Biochemist: The target is a DUF4440 domain-containing protein from Pseudomonadota. Its sequence is MAVGAVHLPLLDHVLEALLHPSFREFGRSGAHYTRQEIVDSVSTQDVTAVIWSQDFAVEALAENLALLTYRSARVNEQGQLERHTNRASLWQRTDGGWKMRFHQGTATSGFEKQADSLSKKKLLPHYPRPERPIWPSTPK

The starting design, a 64-residue minibinder, is MSEIERLLEFFRRLGFEVYRDEDGDYVVYDPRFDSVVLEVDPDSDDAVLIIKVSIINYMGFSNR

Predicted structure:
Amino acid sequence: MAVGAVHLPLLDHVLEALLHPSFREFGRSGAHYTRQEIVDSVSTQDVTAVIWSQDFAVEALAENLALLTYRSARVNEQGQLERHTNRASLWQRTDGGWKMRFHQGTATSGFEKQADSLSKKKLLPHYPRPERPIWPSTPK
Amino acid sequence: MSEIERLLEFFRRLGFEVYRDEDGDYVVYDPRFDSVVLEVDPDSDDAVLIIKVSIINYMGFSNR
């Protein structure tokens, strides 16, 4: 990304493709966000925080419904993790594909940053990939 | 164009390179930092969701 202010033009189109019409979010602070508030907030960012995410797990709850969980944190200027957050999203299959129906962040204690075991092809960091076939068979 | 290819156009429009590697995976590469930022097996049942999550993470959506 370029240094300084970052504008991500046309983000509205991407979010409309990814967010269910009834999307809502509870942020890690406990705040409630509507779909439109999320769209408005992302399109006006001057600086993009660097976000690390790991421990992705996807569980099919139904033919058209999936639960995604993961952990995230902000990467500060010293490369250290802060603002550790447990994340959950409900994704719903529609005629237009999978769309995020609900997202929640919950503040949590620190966790160690994991190296992605599948990132051996380059010398630089990668986004983590979920391991397969790791959809847990967890009793409800 | 497949749904995977349509989603990966997000990254191309932002200046990333998108290509297939020798294993057949899609790779998203940032030439400015010489870094792979996404690698996904298109035959995985999770491929579309992984790409969608990666787009959302790139946009800073999870910062909330």

What is the site like?

Structural biologist: It combines helical target residues such as L10, V14 and L18 with strand residues such as E25, L68, Y70, W91 and W98. The binder meets it mainly through its two helices and C-terminal loop. Every structure here is computed, as is every judgment of whether binding rises, falls or holds; nothing is measured.

Biochemist: The first variant combines D34E, S35V and I55K. Binder D34 and S35 have no steady partners, while I55 rests against target L18. Your best estimate: stronger, weaker or unchanged binding?

Structural biologist: Weaker, by this estimate, and the variant cannot be reliably placed. A charge beside hydrophobic L18 may be responsible. The starting design remains our baseline, the best so far.

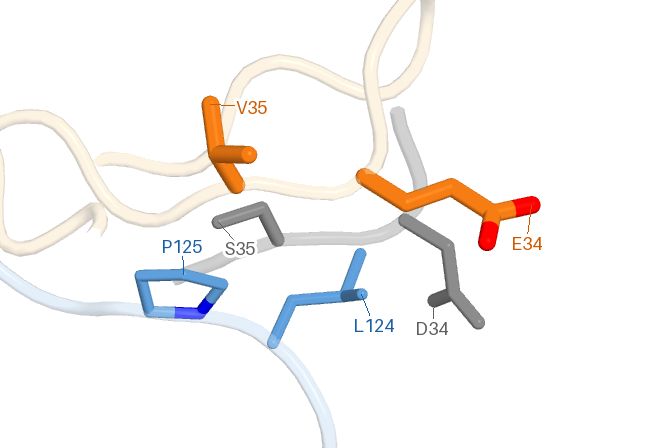
S35V and D34E near target L124 and P125, overlaid on the earlier pose, with old side chains gray, new ones orange and target residues blue. Only one of the repeated predictions is pictured each time, with dashes for its possible hydrogen bonds; the text follows the consensus of the predictions, so the two can differ.

Biochemist: Binder F33 has no steady contact, and F61 lies against target F23, E25, I38, M100 and H103. Do F33L and F61E impair binding?

Structural biologist: No, predicted binding is left intact. In a shifted pose, L33 meets target V50, while E61 hydrogen-bonds to target S72 and forms a salt bridge with R87. These may offset the lost aromatic packing. Neither edit is kept.

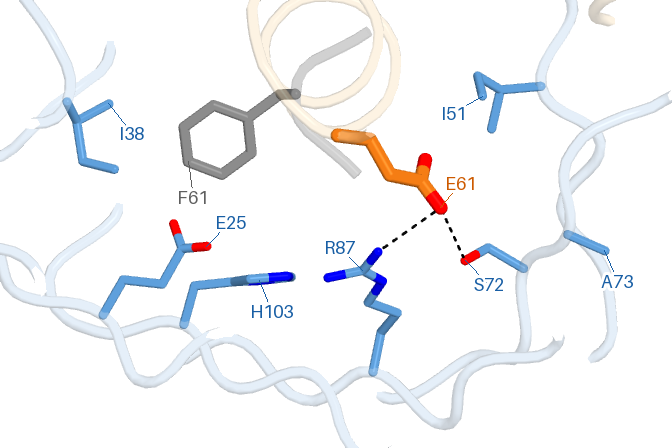
F61E with target E25, I38, S72 and R87.

Biochemist: Are V36M, V53M and S54K a help, a hindrance or neither? Binder V36 grazes target P125, V53 contacts target F56 and L68, and S54 has no steady partner.

Structural biologist: A predicted help, and this becomes the baseline. M36 reaches target S119, M53 lies against V58, L68 and W91, and K54 brushes F56. Methionine may fill that hydrophobic patch better, but the credit is shared.

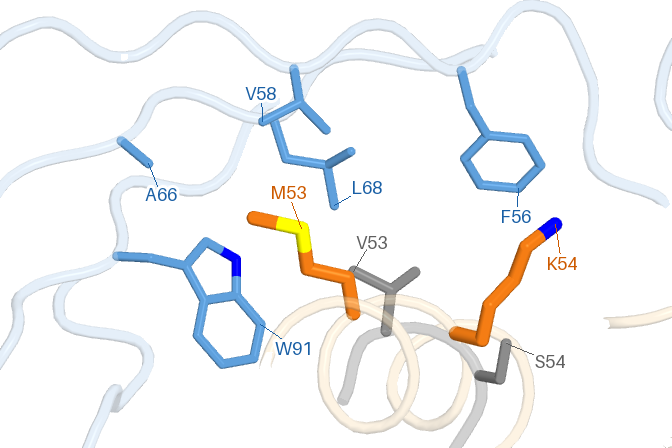
V53M and S54K with target F56, V58, L68 and W91.

Biochemist: Evaluate D21H with E22D. Binder D21 skims target P125, and E22 has no steady contact.

Structural biologist: No discernible effect on predicted affinity. H21 meets target Y127, apparently to little benefit, and D22 stays free. We keep the baseline.

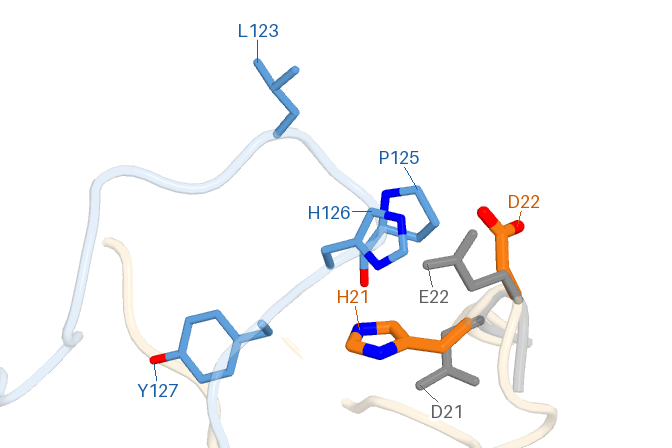
D21H and E22D near target P125 and Y127.

Biochemist: What do you estimate for L49E with N63A? Binder L49 sits against target W91 and W98, and N63 grazes target R83.

Structural biologist: Much weaker predicted binding, with no trustworthy pose, so both are dropped. A carboxylate probably suits those tryptophans poorly, though N63A may contribute.

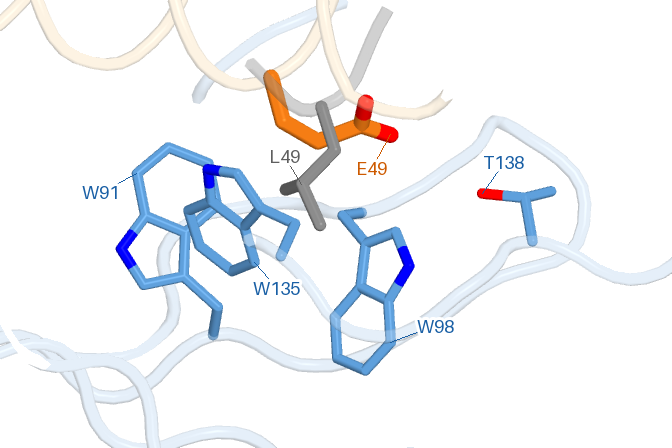
L49E with target W91 and W98.

Biochemist: Do E17R, E39M and L49F impair binding? Binder E17 is free, E39 brushes target L123, and L49 has its tryptophan partners.

Structural biologist: Yes, in the prediction, and the baseline stands. R17 and M39 find no steady partners. F49 keeps both tryptophans, but binder K52 loses target W91 and its hydrogen bond to the A17 backbone. The larger ring may displace the helix.

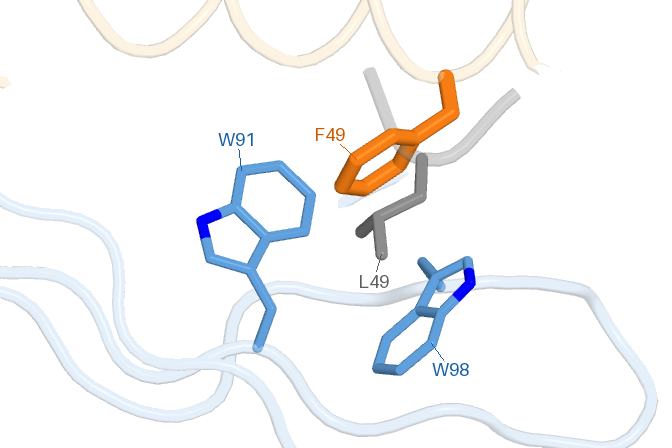
L49F with target W91 and W98.

Biochemist: Your verdict on R13F with E22Q? Binder R13, in the first helix, touches target L10; E22 has no steady partner.

Structural biologist: A large predicted hindrance, so neither stays. Without a reliable pose, contacts cannot explain it.

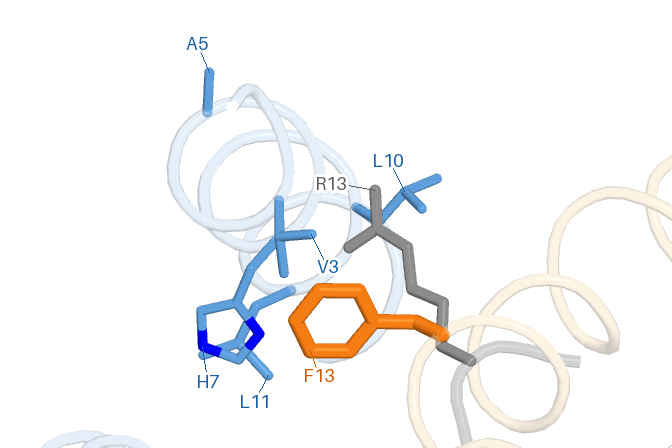
R13F with target H7, L10 and L11.

Biochemist: Evaluate E22D alone, at that same uncontacted loop position.

Structural biologist: Predicted affinity is essentially unchanged. The pose shifts, but D22 remains free, so shortening this acid seems immaterial. It is not adopted.

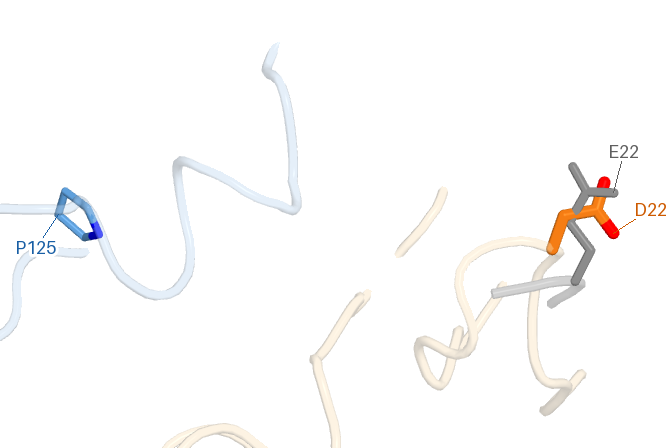
E22D near target P125.

Biochemist: What is your estimate for L49Y, I55M and I56M? Binder L49 touches target W91 and W98, I55 now touches V14, and I56 touches L18, W91 and M100.

Structural biologist: Binding weakens, by this estimate, so we discard them. Y49 contacts target W98 and hydrogen-bonds to its backbone, M55 keeps V14, and M56 meets L15, L18 and M100. Positions 49 and 56 both lose W91, a plausible cost.

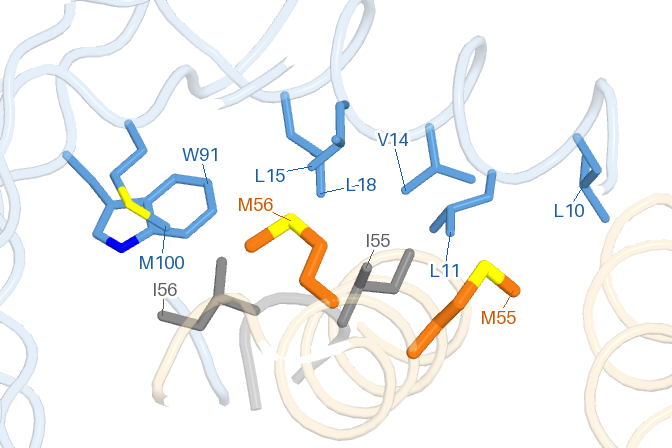
I56M and I55M with target V14, L15, L18, W91 and M100.

Biochemist: Binder R32 rests on target V50, while N57 lightly touches target I51, S53 and Y70. Do R32Y and N57R impair binding?

Structural biologist: Yes, modelled binding is impaired, and neither is retained. Y32 loses V50, and R57 lies against target F56 instead. Either change could account for it.

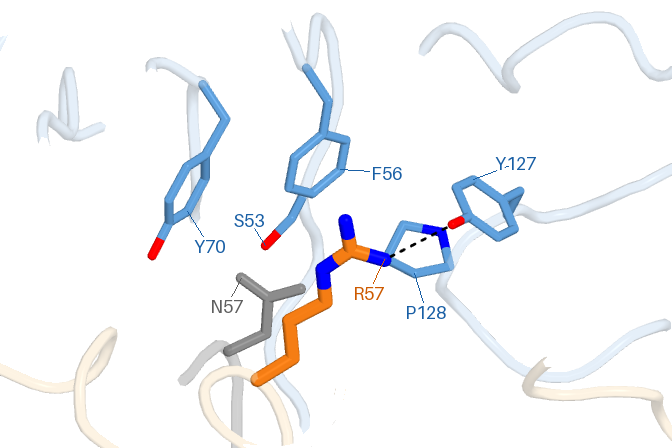
N57R with target S53, F56 and Y70.

Biochemist: Help, hindrance or neither for D34G, I55R and R64K? Binder D34 is free and I55 touches target V14. Binder R64 contacts target E25, Y33 and I38, and hydrogen-bonds to S41 and the R28 backbone.

Structural biologist: A severe predicted hindrance, with no dependable pose; the baseline holds. Charge at 55 is again suspect, but glycine could loosen the strand, and lysine may not reproduce arginine's contacts.

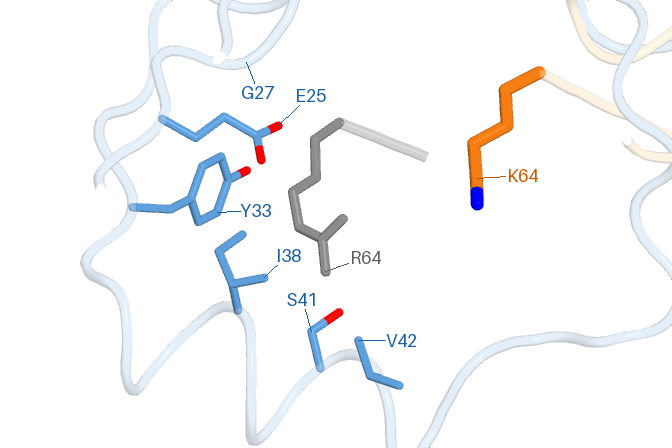
R64K overlaid on the earlier pose, with target E25, Y33, I38 and S41.

Biochemist: Evaluate M36V with M53I. Binder M36 touches target S119, and M53 touches V58, L68 and W91.

Structural biologist: No clear change in predicted affinity, so the methionines stay. V36 skims target K122, and I53 keeps L68 and W91. Apparently neither methionine is essential.

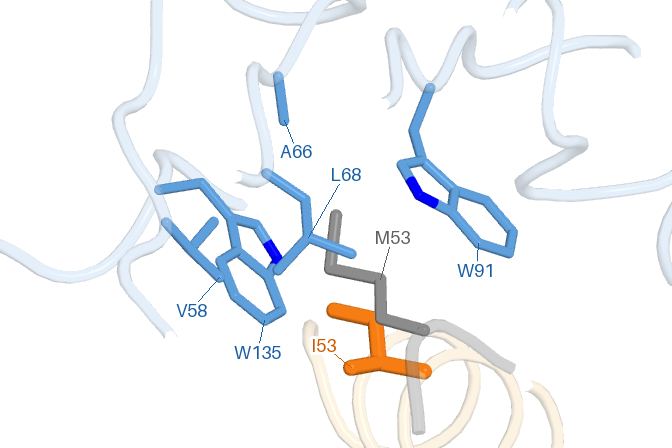
M53I with target V58, L68 and W91.

Biochemist: Does I56R strengthen, weaken or preserve binding? Binder I56 sits among target L18, W91 and M100.

Structural biologist: Preserves it, by this estimate, and isoleucine stays. R56 keeps target M100, forms a salt bridge with E25 and hydrogen-bonds to H103. Those gains may balance lost packing and the like charge of nearby target R87.

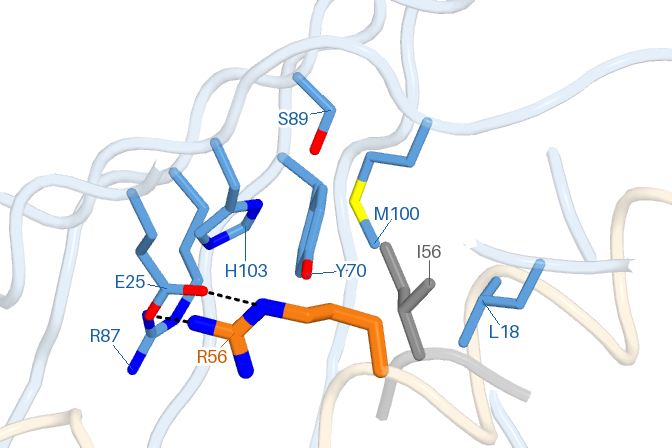
I56R with target E25, R87, M100 and H103.

Biochemist: Do F10M and E39H impair binding? Binder F10 touches target V14, and E39 grazes target L123.

Structural biologist: No, predicted binding improves greatly, giving a new baseline. M10 contacts target L10 as well as V14, while H39 has no steady partner. In the shifted pose, binder N57 hydrogen-bonds to target Y70. Flexible methionine may fit the target helix better, though neither edit is isolated.

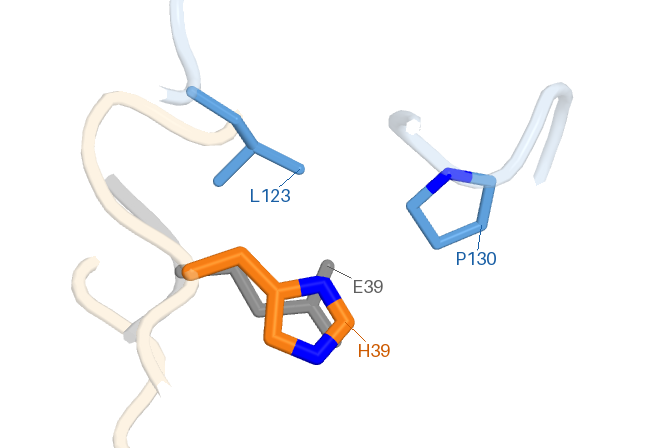
E39H near target L123 and P130.

Biochemist: Your verdict on N57D? Binder N57 now lies against target F56 and Y70, with that hydrogen bond.

Structural biologist: A major predicted hindrance, so asparagine stays. D57 still bonds to Y70 but loses F56, and binder R6 and E9 lose target L10. The shapes are so similar that I suspect the cost of burying a charge among aromatic rings.

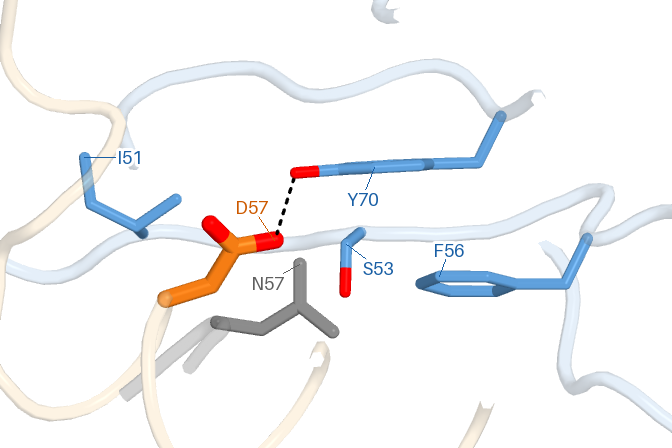
N57D with target F56 and Y70.

Biochemist: Evaluate E9F, Y58A and F61N. Binder E9 touches target L10, Y58 brushes I51, and F61 contacts L19, F23, I38 and M100.

Structural biologist: Predicted affinity decreases, and none is kept. F9 meets target W135 and P139, while A58 and N61 make only glancing contacts. Asparagine may lose the ring's packing without the compensating salt bridge glutamate made.

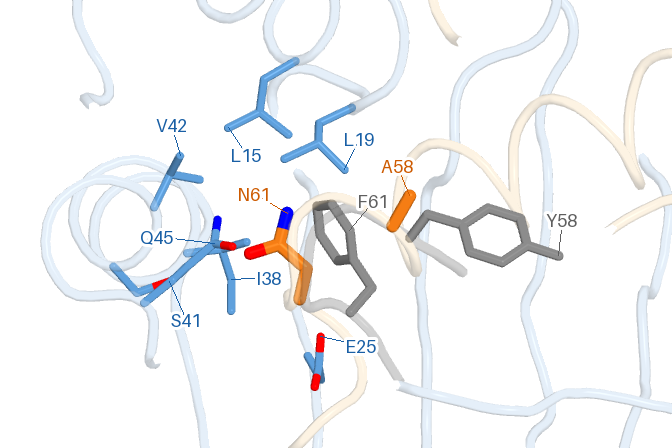
F61N and Y58A with target L15, L19, I38 and V42.

Biochemist: What is your estimate for D41L, M59V and R64V? Binder D41 is free, and M59 touches target V14 and L18. Binder R64 has a salt bridge to target E25, a backbone bond to R28, and contacts with Y33 and I38.

Structural biologist: Far weaker binding, by this estimate; the baseline stands. L41 stays free, and V59 moves to target L11, L15 and V42. V64 keeps Y33 and I38 but loses both polar links, which may explain part of the drop.

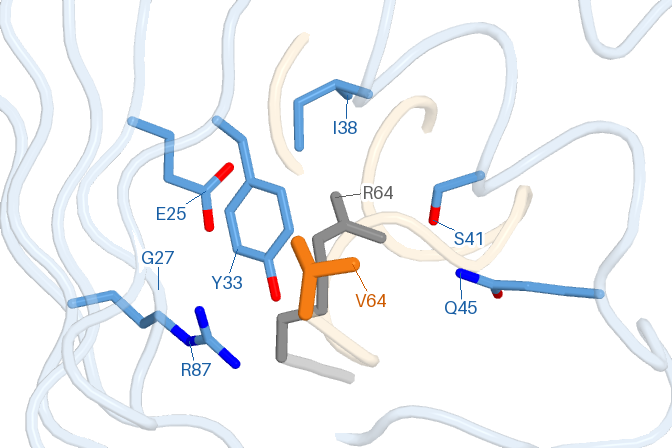
R64V with target E25, Y33 and I38.

Biochemist: Do E3L, I56V and R64M impair binding? Binder E3 touches target A17, I56 touches L18, W91 and M100, and R64 is as before.

Structural biologist: Yes, severely in the prediction, so all are dropped. L3 loses its contact, and V56 reaches only target L15 and L18. M64 keeps the backbone bond but cannot form the salt bridge. Losing arginine is a recurring suspect, though never isolated.

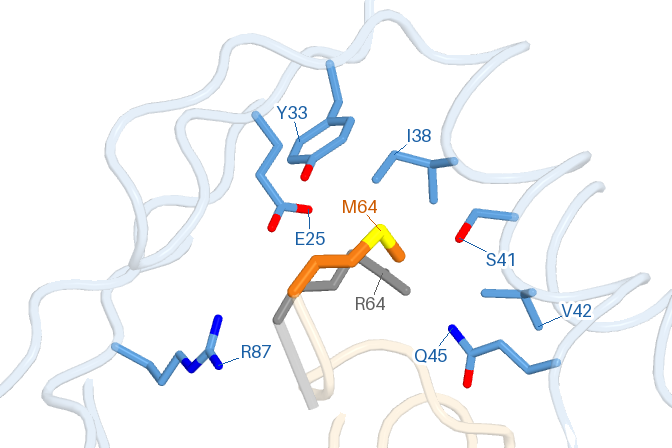
R64M with target E25, Y33, I38 and S41.

Biochemist: And your verdict on F33T? Binder F33 now lies against target V50, W52 and V75.

Structural biologist: A predicted help, and it is kept. T33 touches only W52, but binder S35 now joins it there, and binder Y58 and S62 meet target I51. The smaller side chain may let its neighbors settle closer.

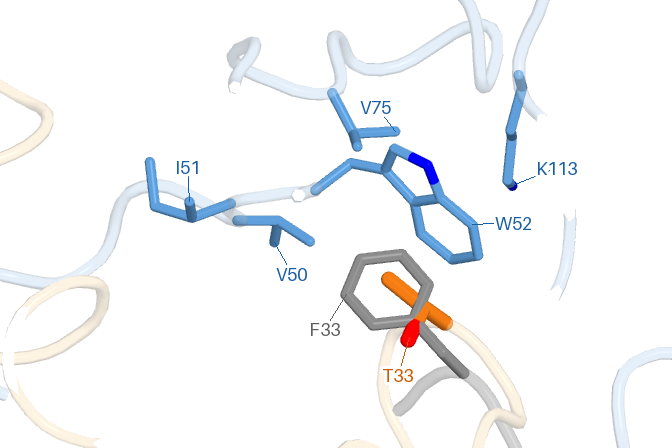
F33T with target V50, I51, W52 and V75.

Biochemist: Which design is best overall, and what does this target want?

Structural biologist: That last variant, carrying F10M, F33T, V36M, E39H, V53M and S54K, with a confidently modelled interface and far better predicted binding than the start. Its sequence is MSEIERLLEMFRRLGFEVYRDEDGDYVVYDPRTDSMVLHVDPDSDDAVLIIKMKIINYMGFSNR

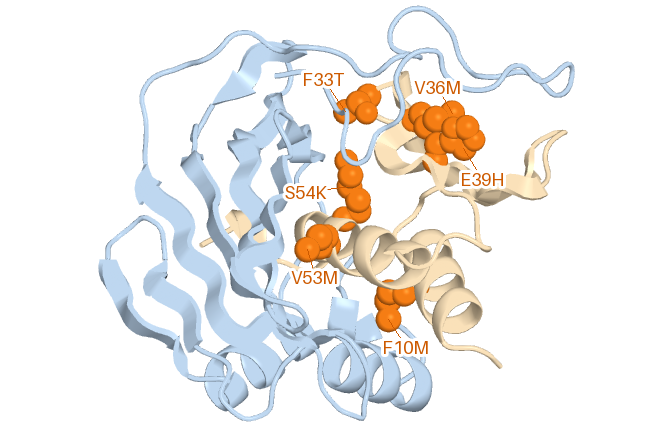
The final complex, with the target pale blue, the binder pale orange and side chains that differ from the start as orange spheres.

Structural biologist: The predictions favor a hydrophobic face on the binder's second helix: leucine at 49 against target W91 and W98, methionine or isoleucine at 53 against L68, and I55, I56 and M59 around L18. They also favor binder M10 against the target helix, small threonine at 33 beside target W52, neutral asparagine at 57 bonding to target Y70, and arginine at 64 pairing with target E25. Binder positions 56 and 61 appear to tolerate charges that find a partner.

They argue most directly against aspartate at 57. From combined edits, and so less certainly, they also disfavor acidic or aromatic residues at 49, positive charge at 55, and replacing binder R13 or R64.